The target is the bacterial large ribosomal subunit protein bL9: MKVILTKDIKGTGKKGDVIEVRDGYGRNFLLPNGLAMPASEGNIKRFEHILKEFEKKKERLIKTAGDIKAKLEEITLNIKKKAGQDGKLFGSVTPQELSDLIKKETGIYIEKKKIRIEEPIKSTGLHTFSVNIEKGIIASVKLEVEKEA

The starting binder is a nanobody: QVQLQESGGGLVQAGGSLRLSCTTSGFSFYLQPFSWFRQAPGEEREFVGEIRSYSGDTRYADSVKGRFTISRDNAKNTFYLQMNSLKTEDTAVYYCARARYSYDGSLRYTYDPWGQGTQVTVSS

Folding the sequences together gives this model.
Amino acid sequence: MKVILTKDIKGTGKKGDVIEVRDGYGRNFLLPNGLAMPASEGNIKRFEHILKEFEKKKERLIKTAGDIKAKLEEITLNIKKKAGQDGKLFGSVTPQELSDLIKKETGIYIEKKKIRIEEPIKSTGLHTFSVNIEKGIIASVKLEVEKEA
Amino acid sequence: QVQLQESGGGLVQAGGSLRLSCTTSGFSFYLQPFSWFRQAPGEEREFVGEIRSYSGDTRYADSVKGRFTISRDNAKNTFYLQMNSLKTEDTAVYYCARARYSYDGSLRYTYDPWGQGTQVTVSS
């Protein structure tokens, strides 16, 4: 029989899966214990509605992410760091520092795990780093590193 | 259980085209969205694009928009990635993955299962 799992079940499947199971297992264990429901047209339509609502919310998130990308790409962030006479920093610019700087300058919170520094930022001057705002939406952000007096 | 199998990878010259296939087994193709990812050596997996389960609407990463097209054939339980105007930076292992909704109200996907991957190599 075909069922829709309502919970994750080790060895059987995960919540939301529509799977074929043996009739005895479905009828005598999954259904009575509330671990699945029959894959009827009505039950499938209920799950489809949940998926449609999720997809609508995701679309709004993606539009918002595009707006954030545009805003971050319009600006040049500035940070002052201690550096030697040759312009070398005593340490590198960290993703946490960039996260804090973005929030200070724009009010937008970006988790440090979404910040990618492809080339270590160890000198003064103009640099770029990436912000992975959403899957496939990546901002290239400009950073001016100035020597602290 | 739902299983995914990619095919269609290979060696192609820059400017060329390839079509990747992802065949699904199990009973989930029309209920869940599907995504293509890629991974170059020493890099993290990168989102390429997705197709939504109901509308069939597609979305692409900025790096491939206008060059790559996702489509599906429900009768064959297969979805495709058509890759045109290929560049050397498109060289990667390409994976298909089923997106799983969080039913706790979060807008995050998890991806399960993943295919085994198919190698695409673009030579100059």
């Amino acid at each position: 029989m075909k069922v829709i799992l309502t919970k994750d079940i080790k060895g059987t499947g995960k919540k939301g899966d529509v799977i074929e199971v043996r009739d005895g297992y479905g009828r005598n264990f999954l259904l009575p214990n509330g671990l699945a429901m029959p894959a009827s047209e009505g039950n499938i339509k209920r799950f489809e509605h949940i998926l449609k609502e999720f997809e609508k919310k995701k679309e709004r998130l993606i539009k918002t992410a595009g707006d954030i990308k545009a805003k971050l790409e319009e600006i040049t962030l500035n940070i002052k760091k201690k550096a030697g006479q040759d312009g070398k920093l005593f340490g590198s610019v960290t993703p946490q520092e960039l996260s804090d700087l973005i929030k200070k300058e724009t009010g937008i919170y970006i988790e440090k795990k979404k910040i990618r520094i492809e080339e270590p930022i160890k000198s003064t001057g103009l640099h770029t780093f990436s912000v992975n705002i959403e899957k496939g939406i990546i901002a290239s952000v400009k950073l001016e590193v100035e020597k602290e007096a | 259980q739902v299983q995914l199998q990619e095919s269609g990878g290979g060696l192609v010259q820059a400017g060329g085209s390839l079509r990747l296939s992802c065949t699904t087994s199990g009973f989930s193709f029309y209920l869940q969205p599907f995504s293509w990812f890629r991974q170059a050596p020493g890099e993290e997996r990168e989102f390429v694009g997705e197709i939504r389960s109901y509308s069939g609407d597609t979305r692409y990463a900025d790096s491939v928009k206008g060059r790559f097209t996702i489509s599906r054939d429900n009768a064959k339980n297969t979805f495709y990635l058509q890759m045109n105007s290929l560049k050397t930076e498109d060289t990667a292992v390409y994976y298909c993955a089923r997106a799983r909704y969080s039913y706790d109200g979060s807008l995050r996907y998890t991806y399960d299962p993943w295919g085994q991957g198919t190698q695409v190599t673009v030579s100059s």

The site centers on a target helix that presents hydrophobic F47, L51 and F54 among charged E48, K52, E55, K58 and E59. The nanobody also reaches target residues K14 to V18 and a patch around K135. Numbering is sequential along each chain and follows no antibody scheme.

All structures and outcomes here are computed predictions, untested by experiment. Each mutant places replacements in the working design, the best binder so far.

## Positions 32 and 52

What follows from Q to Y at position 32 with R to G at position 52? In CDR1, Q32 only grazes target G16, while R52 in CDR2 lies against target E55 and forms a salt bridge with E59.

The mutant scores far above the start and becomes the working design. Y32 hydrogen-bonds to the backbone of target V18, and G52 scarcely meets E55. The longer reach of tyrosine may explain the gain, though this pair cannot separate the two effects.

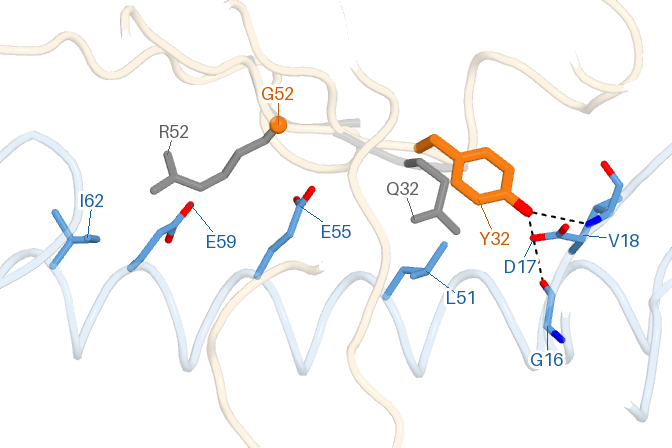
Q to Y at position 32 and R to G at position 52, with old side chains gray, new ones orange, and target residues including G16, V18, E55 and E59 blue. Each close-up shows one of several predicted models, with close polar atoms joined by dashes; the discussion ignores those that don't recur across predictions.

## Positions 108 and 109

How does CDR3 take R to Y at position 108 and Y to F at position 109? R108 pairs with target E134 while sitting near the like-charged K114, and Y109 rests on target K58.

The pair is computed to be unfavorable and is dropped. Y108 lies against target E134, and F109 against F54 and K58. The added packing probably does not repay the lost salt bridge.

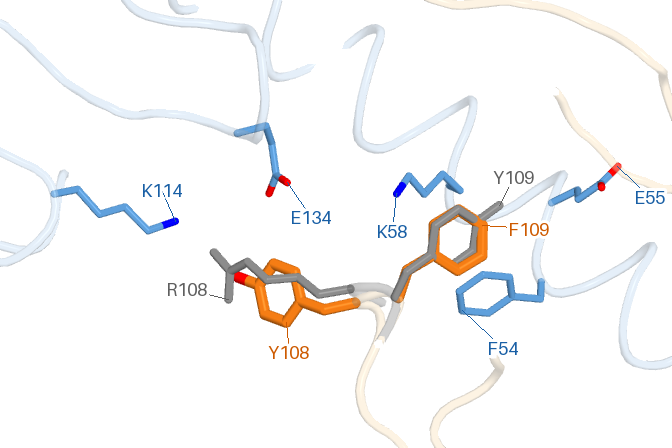
R to Y at position 108 and Y to F at position 109, near target F54, K58, K114 and E134.

## Positions 54 and 100

What about Y to V at position 54 and R to G at position 100? Y54 in CDR2 contacts target K52 and makes a backbone hydrogen bond to E55. R100 in CDR3 lies along target K14 and pairs with D17.

This mutant is far inferior by the score, and the model cannot place it reliably. Removing two large side chains plausibly weakens two parts of the interface at once.

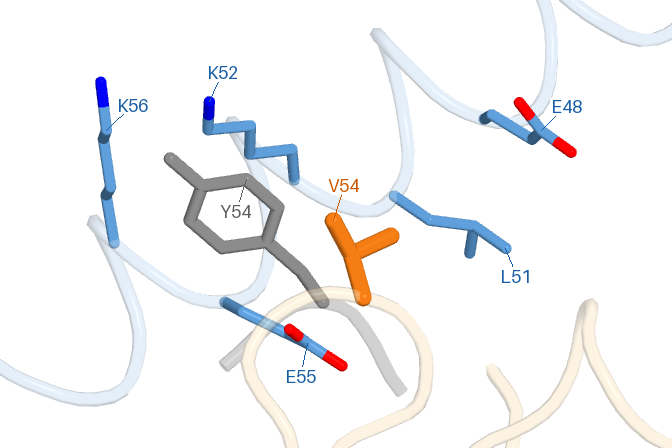
Y to V at position 54, beside target E48, L51, K52 and E55.

## Positions 33 and 57

What is the effect of P to H at position 33 with D to Y at position 57? P33 in CDR1 has no consistent target contact, and D57 in CDR2 sits near target E59, another acid.

The replacements are predicted to diminish binding greatly. H33 meets target E55 and Y57 meets E59, but the binder shifts, losing its F37 contact with target K135 and its R108 bridge to E134. The extra bulk may cost more than relieving the repulsion gains.

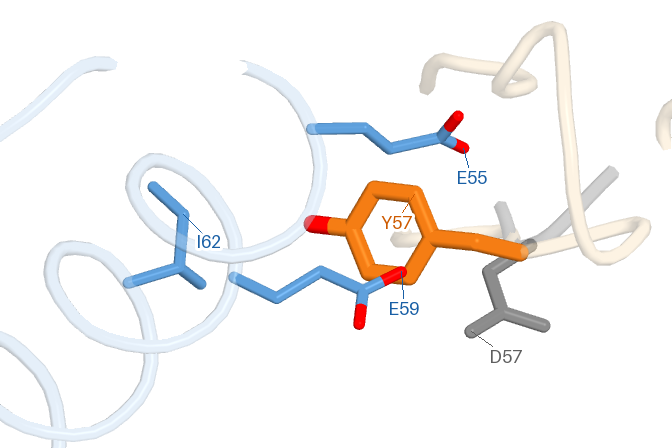
D to Y at position 57, near target E55, E59 and I62.

## Positions 31 and 53

How do L to V at position 31 and S to K at position 53 fare? L31 in CDR1 nestles among target V18, E48 and L51. S53 in CDR2 hydrogen-bonds to target E55 through both backbone and side chain.

The mutant scores far below the working design, with no dependable binding geometry. Valine may be too short for the hydrophobic patch, and lysine, despite its complementary charge, too long for serine's place.

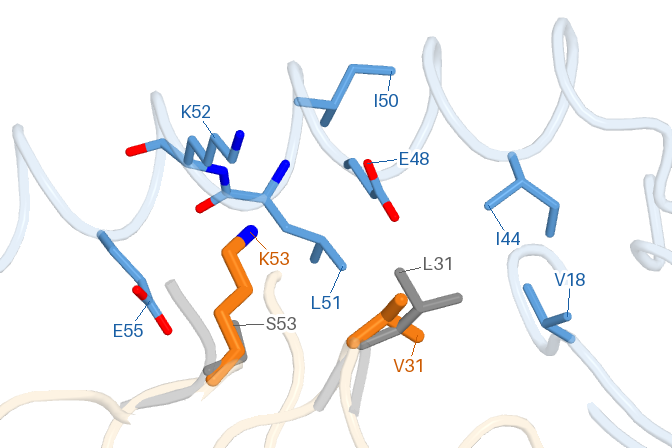
L to V at position 31 and S to K at position 53, laid onto the earlier pose near target V18, E48, L51 and E55.

## Positions 50 and 54

What happens in CDR2 with E to Y at position 50 and Y to H at position 54? E50 forms a salt bridge with target K58, while Y54 touches target K52 and bonds to E55.

By the model, this mutant is less likely to bind. Y50 only brushes target E55 and E59, and H54 rests on K52 and K56. Losing the charge pair is a likely cause, though the smaller ring at 54 may contribute.

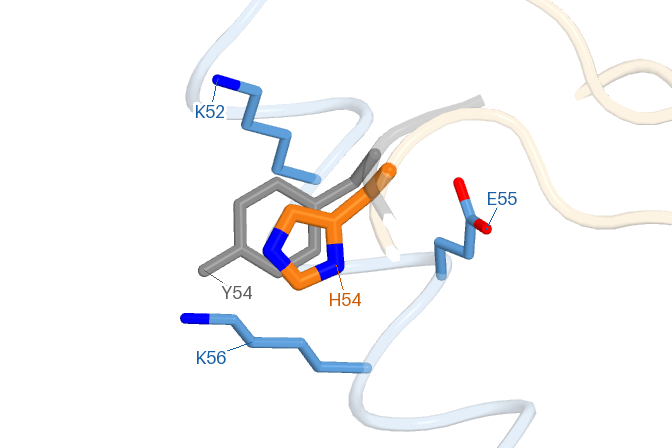
Y to H at position 54, beside target K52, E55 and K56.

## Positions 33 and 106

What comes of P to H at position 33 in CDR1 and S to W at position 106 in CDR3? Neither original residue touches the target consistently.

The combination is computed to be strongly unfavorable. No reliable pose emerges, so contacts cannot explain it. Both mutants carrying H33 fare badly, which suggests limited room there, but neither tests it alone.

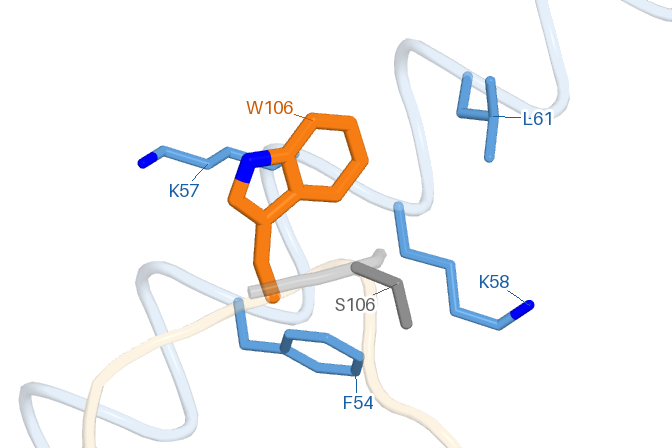
S to W at position 106, laid onto the earlier pose near target F54, K57, K58 and L61.

## Positions 33 and 102

And P to A at position 33 with S to I at position 102? Like P33, S102 in CDR3 has no lasting partner on the target.

This pair is predicted to boost binding, and both replacements enter the working design. A33 just reaches target E55, and I102 makes no steady contact. Elsewhere, binder Y101 gains contact with target K58, L107 with F54, and Y109 hydrogen-bonds to E134, while binder R108 loses its salt bridge. The benefit may be indirect, through a resettling of CDR3.

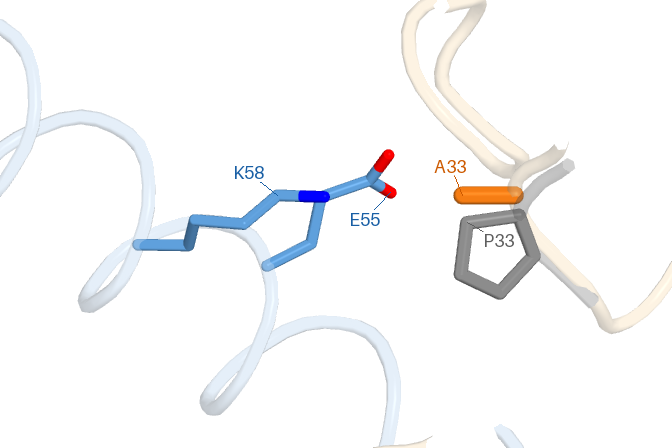
P to A at position 33, near target E55 and K58.

## Position 32

What does Y to Q at position 32 do alone? In the working design, Y32 hydrogen-bonds to the backbone of target G16 and V18.

Restoring glutamine is predicted to diminish binding sharply, so Y32 stays. Q32 holds no steady contact, and binder R100 loses its bond to the target K15 backbone, although binder Y103 gains contacts nearby. This isolates the value of tyrosine, whose ring probably holds its hydroxyl within reach of the target strand.

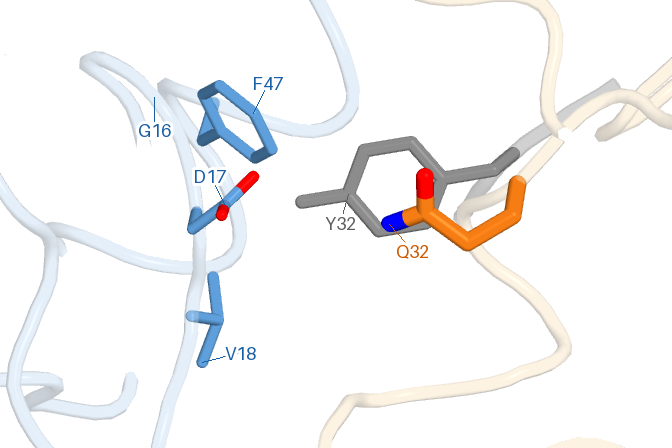
Y to Q at position 32, beside target G16, D17 and V18.

## Position 98

How does R to K at position 98 compare? R98 in CDR3 forms a salt bridge with target D17.

Lysine is superior by the score and is carried forward. K98 keeps the same bridge, so a positive charge still meets the target's acid. The contacts do not explain the preference.

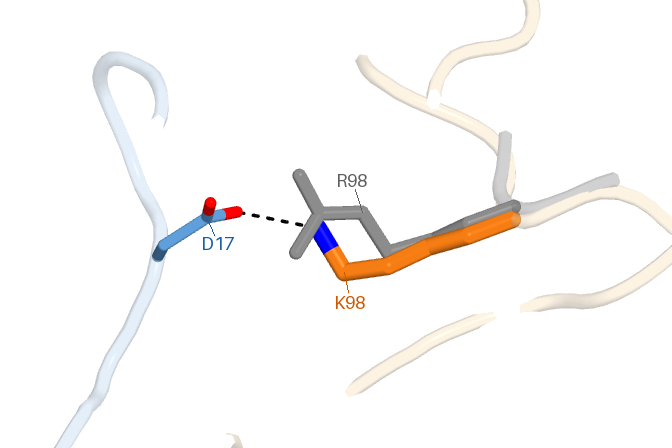
R to K at position 98, beside target D17.

## Positions 32 and 54

What if Y to Q at position 32 comes with Y to I at position 54? Y32 bonds to target G16 and V18. Y54 lies across target E48, L51 and K52, with a backbone bond to E55.

The mutant scores below the working design. I54 preserves the contacts of Y54, whereas Q32 again loses hold of the strand, making position 32 the likelier cause.

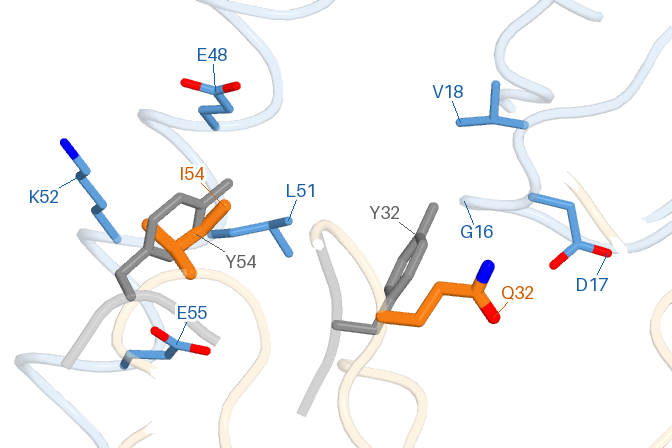
Y to Q at position 32 and Y to I at position 54, near target G16, V18, L51, K52 and E55.

## Positions 59 and 109

Where do R to Y at position 59 and Y to W at position 109 lead? R59 in CDR2 touches target I62 and hydrogen-bonds to the K135 backbone. Y109 rests on target K58 and bonds to E134.

By the model, binding becomes much less likely, and the mutant's placement is uncertain. The bulky rings may fail to reproduce the hydrogen bonds to this patch, though either replacement could be responsible.

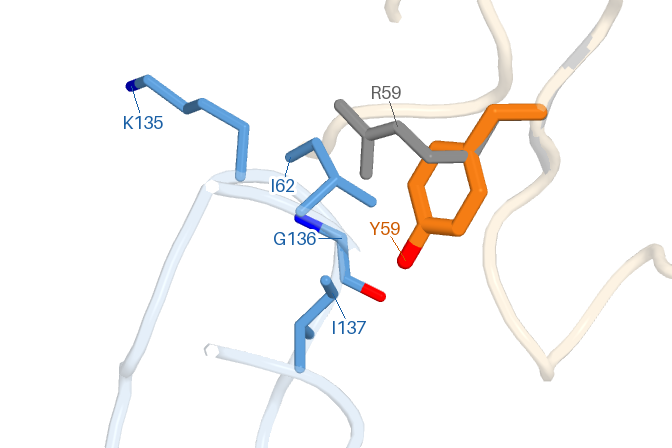
R to Y at position 59, laid onto the earlier pose near target I62, K135 and G136.

## Position 31

What difference does L to F at position 31 make? L31 now contacts target V18, F47, E48 and L51.

Phenylalanine is inferior by the score. It keeps those partners and adds target I44, but binder Y30 loses its hydrogen bond to target E48, and binder R59 approaches the like-charged target K58. The larger ring probably disturbs the surrounding fit.

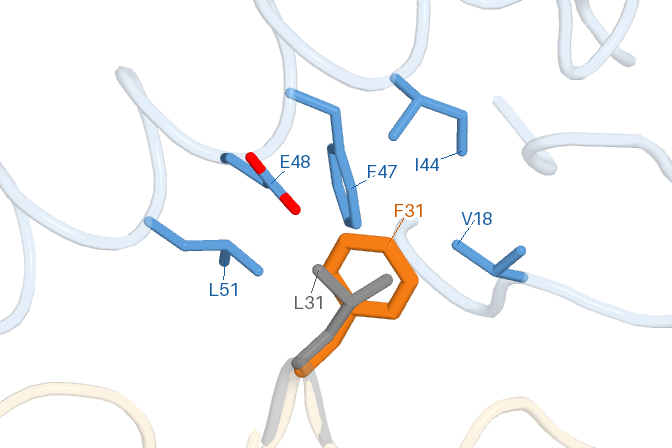
L to F at position 31, among target V18, I44, F47, E48 and L51.

## Position 55

How does CDR2 respond to S to N at position 55? S55 hydrogen-bonds to target E59.

The mutant scores about level with the working design, which is retained. N55 hardly reaches E59. Binder Y54 takes up a bond to it and leans on target E55, giving up E48, L51 and its backbone bond. These exchanges may roughly cancel.

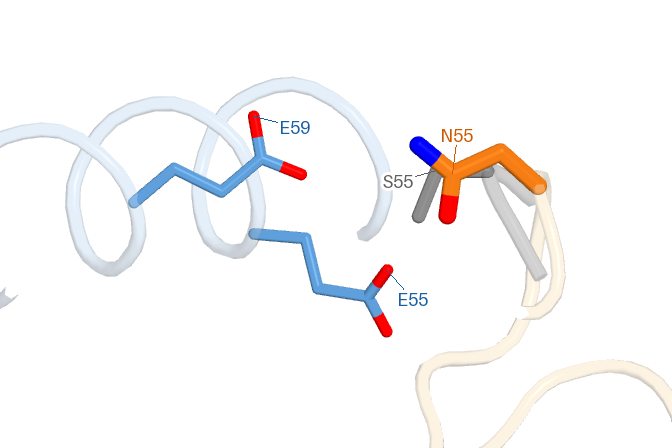
S to N at position 55, beside target E55 and E59.

## Positions 53 and 54

What results from S to T at position 53 and Y to W at position 54? Both original residues hydrogen-bond to target E55, and Y54 also covers target E48, L51 and K52.

The pair is computed to be roughly neutral and is not adopted. T53 keeps only the backbone bond, while W54 matches the contacts of Y54. Similar chemistry probably preserves the fit.

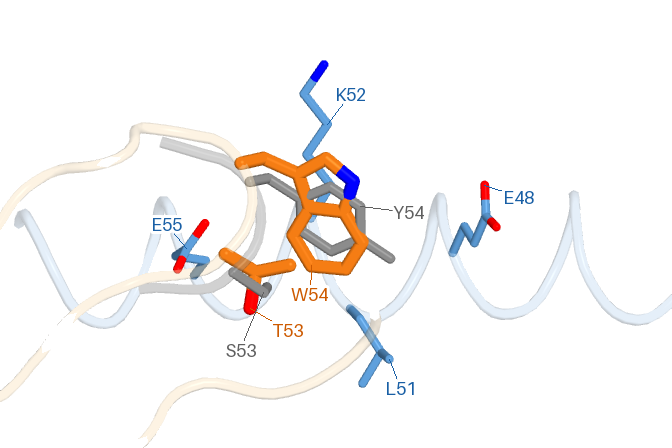
S to T at position 53 and Y to W at position 54, near target E48, L51, K52 and E55.

## The resulting design

The best design carries Y32, A33, G52, K98 and I102 and scores far above the start, with a confidently predicted interface: QVQLQESGGGLVQAGGSLRLSCTTSGFSFYLYAFSWFRQAPGEEREFVGEIGSYSGDTRYADSVKGRFTISRDNAKNTFYLQMNSLKTEDTAVYYCAKARYIYDGSLRYTYDPWGQGTQVTVSS

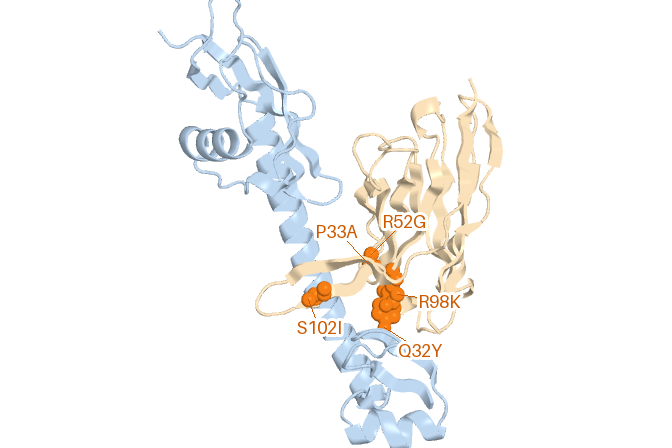
The final complex, with the target pale blue, the binder pale orange, and side chains that differ from the start as orange spheres.

The predictions favor a binder that holds the target helix and both neighboring patches. Along the target's G16 to V18 strand, single replacements support tyrosine over glutamine at binder position 32, lysine over arginine at 98 opposite D17, and leucine over phenylalanine at 31, where strand meets helix.

Paired replacements give less certain guidance. They suggest a small hydroxyl side chain at binder position 53 for target E55, a large hydrophobic or aromatic one at 54, and an acid at 50 for target K58. They also favor keeping binder R100 against target K14, and binder R59 and Y109 against target K135 and E134. Binder A33, G52 and I102 are supported only in combination.

The predictions argue against trading salt bridges or hydrogen bonds for aromatic bulk, shrinking binder positions 54 and 100 together, and, tentatively, placing histidine at 33.